The nanobody covered a mixed surface on a bacterial plasmid stabilization system protein, running from a short helix across an exposed loop to neighbouring strands, with aromatic and aliphatic side chains set among charged ones. All structures and binding effects described here were computed, and none was measured.

Target: MNYTIKLTKRAEKFIDEAGAKVKKQIDDSFIDMLKFYDGTLDHVPDIRLVYGKYEGKILRLRTGKFRILFKIEKNKFVIIVIDIDSRKDVYKKR

Starting nanobody: QVQLVESGGGLVQAGGSLRLSCAVSGRTDDIFLVGWFRQAPGKEREFVATISWKEVFRLYADSVKGRFTISRDTAKNMVFLQMNSLKIEDTALYYCAVADYRRSGGGRRPSDYAYWGQGTQVTVSS

Numbering is sequential along each chain, and every substitution is in the binder.

## Design 1: position 32

Our model estimated that p.Phe32Met, in CDR1, greatly diminished binding. Phe32 had packed against the target's Phe36 and Val44, whereas the variant could not be placed reliably. Methionine is hydrophobic too, so this patch probably wanted a flat ring. The starting design remained the running best.

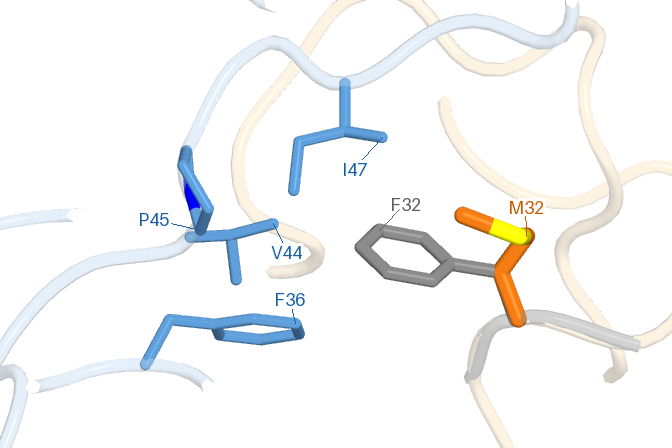
p.Phe32Met laid onto the earlier pose near target Phe36 and Val44, with the old side chain gray, the new orange and target residues blue. Throughout, dashed lines are the polar contacts of just the one model drawn; the discussion ignores those that don't recur across predictions.

## Design 2: position 29

Computation placed p.Asp29Met far below the running best, and it was dropped. Asp29 in CDR1 had formed a salt bridge with target Lys57, rested on Tyr54 and hydrogen-bonded to the backbone of both. No trustworthy complex emerged with methionine, plausibly because it lacks the carboxylate.

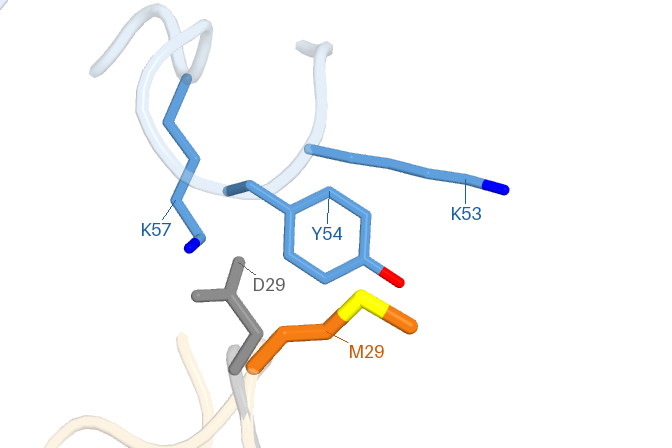
p.Asp29Met laid onto the earlier pose beside target Tyr54 and Lys57.

## Design 3: positions 29, 33 and 104

The verdict on p.Asp29Tyr, p.Leu33Gln and p.Ser104Thr together was much poorer predicted binding. They removed that same carboxylate, put a polar group where Leu33 met target Val44, and branched a serine that had hydrogen-bonded to the target's Ile47 backbone. The binding mode became uncertain, no single culprit could be named, and none was kept.

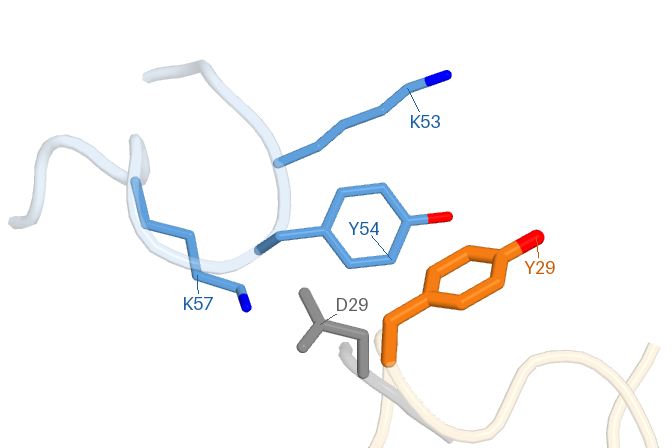
p.Asp29Tyr superimposed on the earlier pose near target Tyr54 and Lys57.

## Design 4: position 55

We estimated that p.Glu55Gly weakened binding, so it was set aside. Glu55 in CDR2 had lain against target Tyr37. Glycine leaves no side chain for that contact and may loosen the loop, although the variant's placement was too doubtful to confirm either idea.

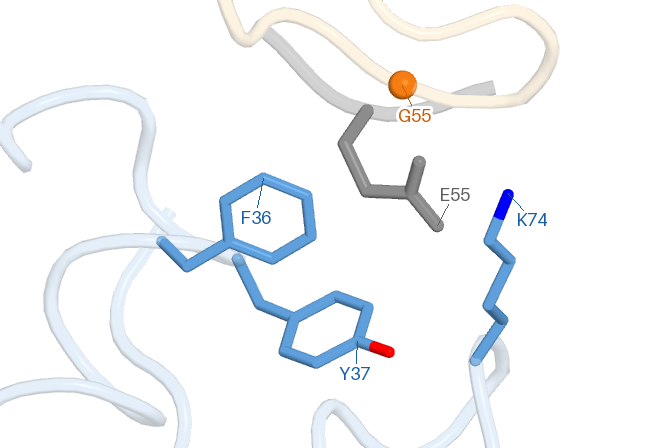
p.Glu55Gly near target Phe36, Tyr37 and Lys74.

## Design 5: position 105

With p.Gly105Ser, predicted binding rose above the running best, and the serine was carried forward. This CDR3 glycine had grazed target Val44, while serine brushed Asp46 and Arg48. A small hydroxyl suits such charged neighbours, but contacts this faint hardly explained the gain.

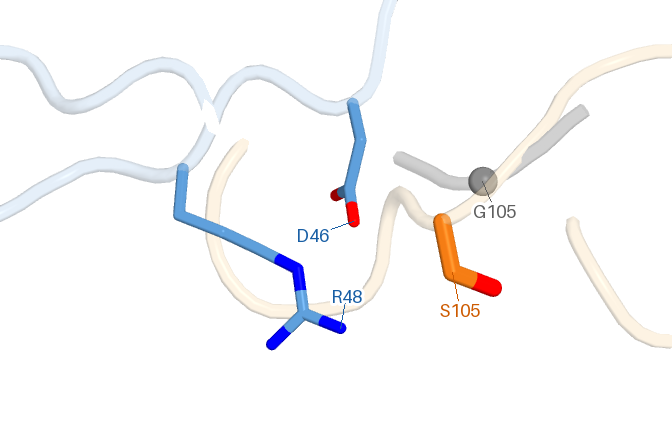
p.Gly105Ser beside target Asp46 and Arg48.

## Design 6: positions 32, 55 and 56

For p.Phe32Tyr, p.Glu55Asn and p.Val56Pro combined, the prediction was improved binding, and all were kept. Tyr32 preserved the ring's packing on target Phe36 and Val44, reached Ile47 and hydrogen-bonded to the Pro45 backbone. Asn55 added target Phe36 to its Tyr37 contact, and Pro56 touched Gly39 as well as Asp38. Each contact broadened, so this design alone could not apportion credit.

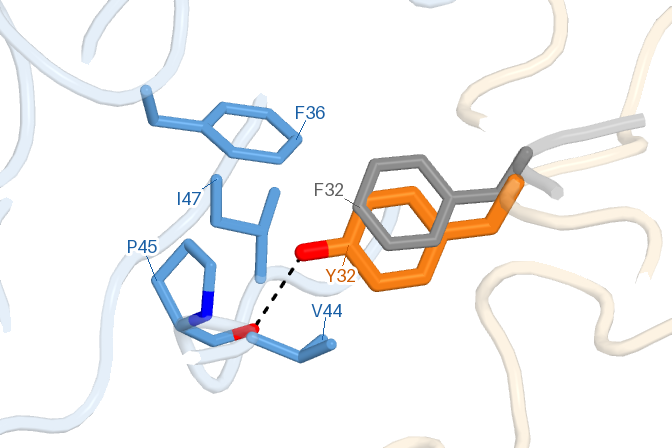
p.Phe32Tyr among target Phe36, Val44, Pro45 and Ile47.

## Design 7: position 52

Our model indicated that p.Ser52Ala boosted binding, making this the running best. Both residues only skimmed target Phe36, but elsewhere the binder's Asp30 gained a salt bridge to target Lys57. Removing the CDR2 hydroxyl may have helped indirectly, by letting the loops settle differently.

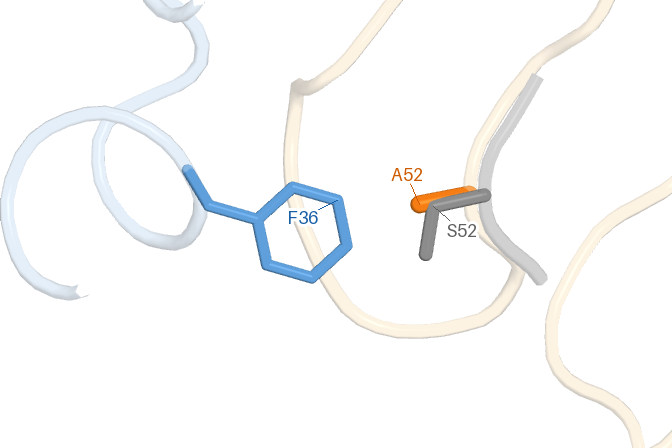
p.Ser52Ala next to target Phe36.

## Design 8: positions 30, 101 and 104

Together, p.Asp30Leu, p.Tyr101Trp and p.Ser104Val fell far below the running best in predicted binding and were discarded. Leu30 lost the bridge to target Lys57, and Val104 lost a hydrogen bond Ser104 had been making to target Arg48. Trp101 held target Ile47, Leu49 and Leu59 and made a backbone hydrogen bond with Leu49, but no longer packed on Arg48. The binder's Tyr32 also left target Ile47. Any of these losses could have contributed.

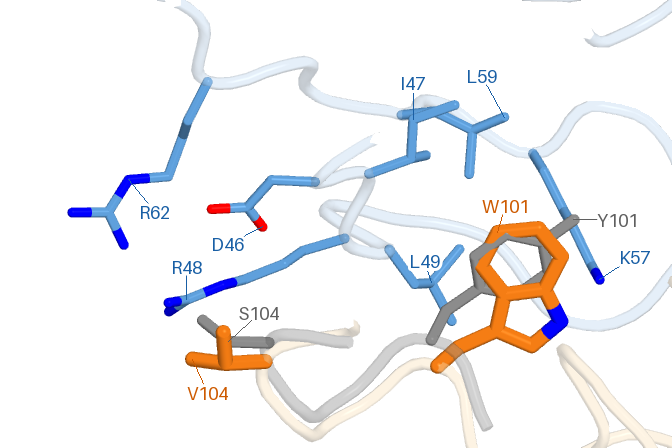
p.Tyr101Trp and p.Ser104Val near target Ile47, Arg48, Leu49 and Leu59.

## Design 9: position 107

The computed result for p.Gly107Trp was much poorer binding, so glycine stayed. Tryptophan turned a glancing contact with target Val44 into real packing. The binder's Arg103 gained a backbone hydrogen bond to target Arg48 and its Ser105 settled on Asp46, while Ser104 lost its bond to Arg48. Added contact did not pay, perhaps because the bulky ring distorted CDR3.

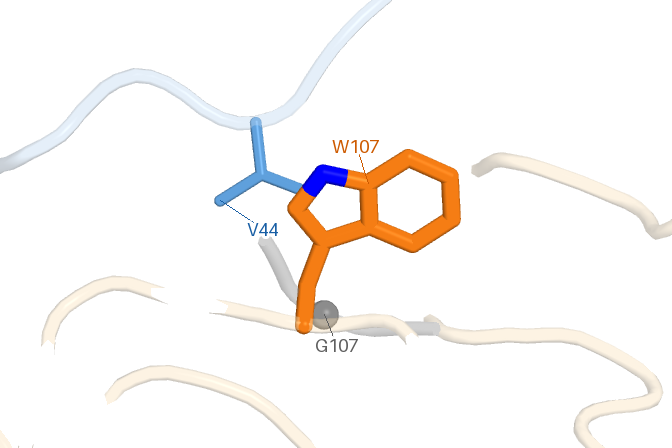
p.Gly107Trp against target Val44.

## Design 10: position 101

We estimated that p.Tyr101Arg sharply diminished binding, and it was not retained. Tyr101 had spread across target Ile47, Arg48, Leu49 and Leu59. Arginine kept only the leucines and brought positive charge close to target Lys57, while the binder's Tyr32 again lost Ile47. Repulsion and poorer hydrophobic coverage were the likely costs.

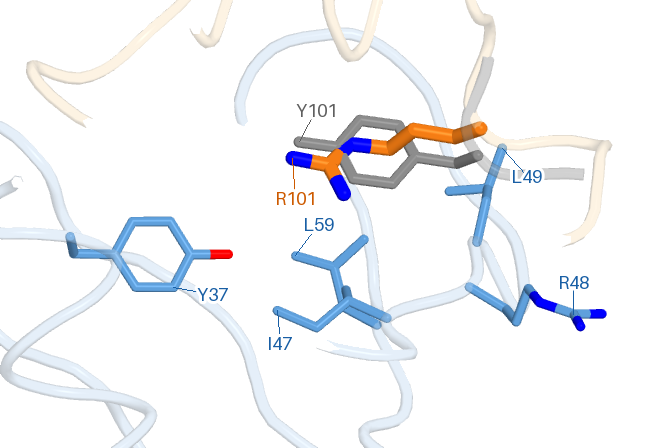
p.Tyr101Arg facing target Ile47, Arg48, Leu49 and Leu59.

## Design 11: positions 30, 32 and 57

Modelling put p.Asp30Tyr, p.Tyr32Arg and p.Phe57Ile, taken together, far below the running best, which stood. They removed Asp30's salt bridge and two rings, Tyr32 and Phe57, the latter having covered target Phe36, Leu41, His43 and Val44. No dependable arrangement was found. Stripping both rings from one hydrophobic patch probably hurt, though the effects were inseparable.

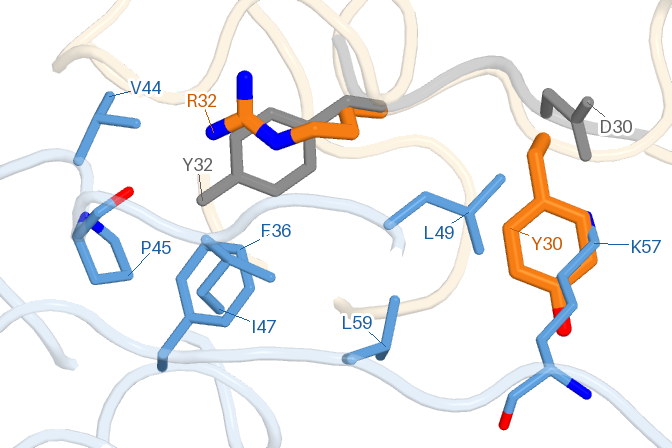
p.Asp30Tyr and p.Tyr32Arg laid onto the earlier pose near target Phe36, Val44, Ile47 and Lys57.

## Design 12: positions 59, 101 and 106

The bottom line on p.Leu59Lys, p.Tyr101Arg and p.Gly106Asp was much poorer predicted binding, and all were dropped. The binder's Leu59 had packed on target Asp42, and Gly106 had grazed Val44. The variant's position was unresolved. Since Arg101 had already fared badly alone, little could be concluded about its companions.

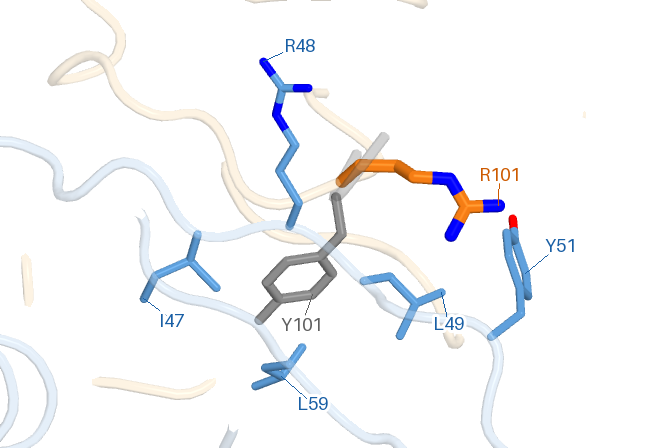
p.Tyr101Arg overlaid on the earlier pose near target Ile47, Arg48, Leu49 and Leu59.

## Design 13: position 55

Our model estimated that p.Asn55Leu greatly weakened binding, so asparagine remained. Leucine still packed on target Phe36 and Tyr37, but the binder's adjacent Lys54 lost a backbone hydrogen bond to target Lys74. Despite the aromatic neighbours, a more hydrophobic residue did not help, possibly because it shifted CDR2.

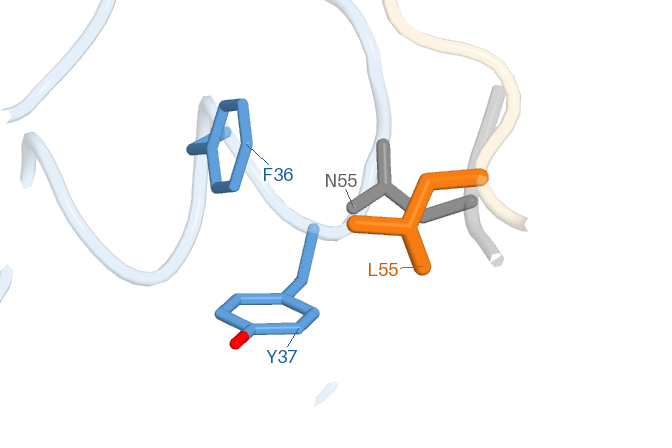
p.Asn55Leu against target Phe36 and Tyr37.

## Design 14: position 102

Computation placed p.Arg102Ser above the running best, which it replaced. Arg102 in CDR3 had packed on and hydrogen-bonded to target Tyr51. Serine merely brushed target Arg48, and the binder's Ser104 lost its bond to that residue. The contacts did not explain the gain, though shedding positive charge near a basic surface might have helped.

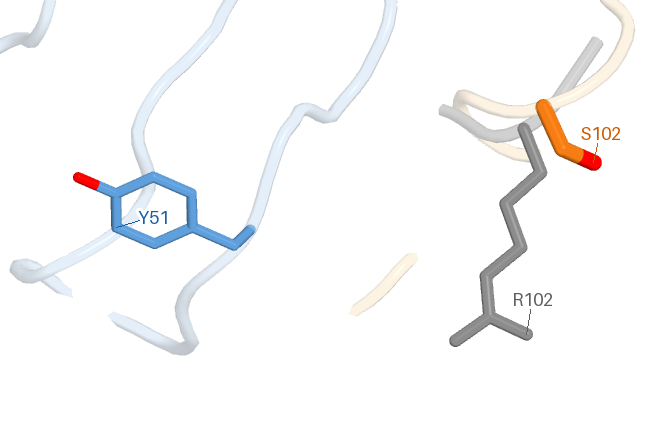
p.Arg102Ser near target Tyr51.

## Design 15: position 114

For p.Ala114Asp, the prediction was poorer binding, and alanine was retained. Neither residue made lasting contact with the target, so any effect was presumably indirect, perhaps through the shape of CDR3.

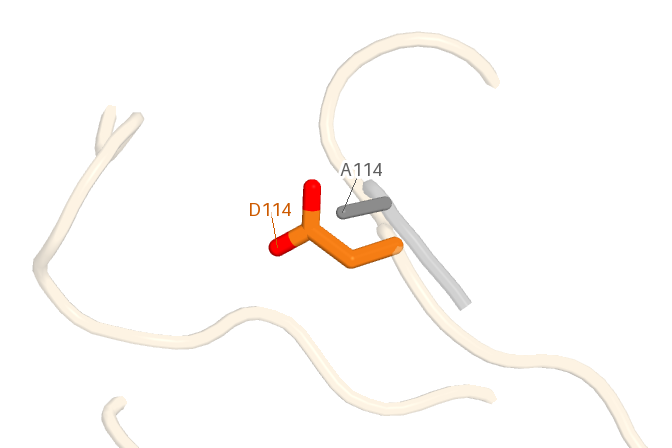
p.Ala114Asp, with no target residue close enough to draw.

## Design 16: position 56

We estimated that p.Pro56Val, restoring the original residue, diminished binding, so proline stayed. Both packed on target Asp38. This comparison isolated a benefit of proline, which probably came from stiffening the CDR2 turn.

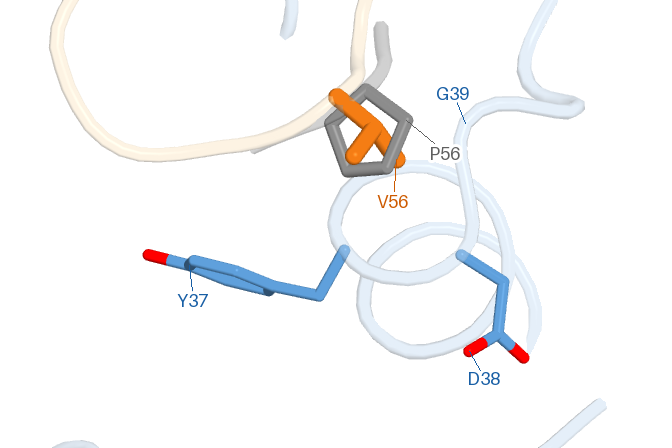
p.Pro56Val beside target Tyr37, Asp38 and Gly39.

## What the target wants

Design 14 was the overall best, with a confidently modelled interface and predicted binding far better than the start. It carried p.Phe32Tyr, p.Ser52Ala, p.Glu55Asn, p.Val56Pro, p.Arg102Ser and p.Gly105Ser.

Final nanobody: QVQLVESGGGLVQAGGSLRLSCAVSGRTDDIYLVGWFRQAPGKEREFVATIAWKNPFRLYADSVKGRFTISRDTAKNMVFLQMNSLKIEDTALYYCAVADYSRSSGGRRPSDYAYWGQGTQVTVSS

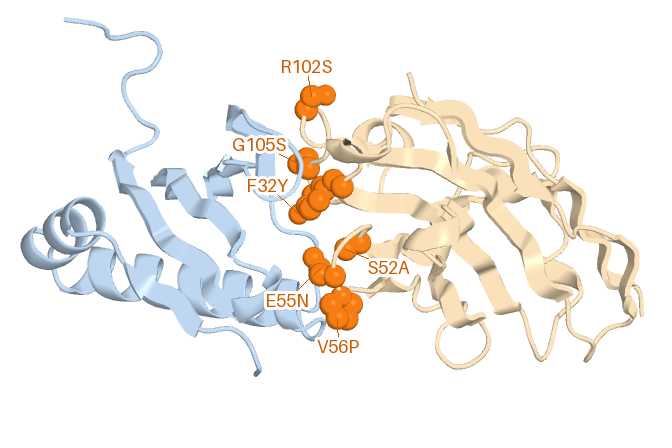
The final complex, with the target pale blue, the binder pale orange and side chains differing from the start as orange spheres.

The predictions favored aromatic coverage of two target patches: binder Tyr32 and Phe57, supported by Leu33, over Phe36 and Val44, and binder Tyr101 over Ile47, Arg48, Leu49 and Leu59. The case for Phe57 and Leu33 rested mainly on contacts, as neither was changed alone. Binder position 29 wanted a carboxylate facing target Tyr54 and Lys57. In CDR2, Asn55 and Pro56 suited the target's helix at Phe36 to Asp38, with binder Lys54 hydrogen-bonding to target Lys74.

At the margins, the predictions preferred small binder residues: alanine at 52 and 114, serine at 102 and 105, and glycine at 107. They argued against losing the ring at 32 or the charge at 29, placing glycine or leucine at 55, putting positive charge at 101, or adding bulk at 107.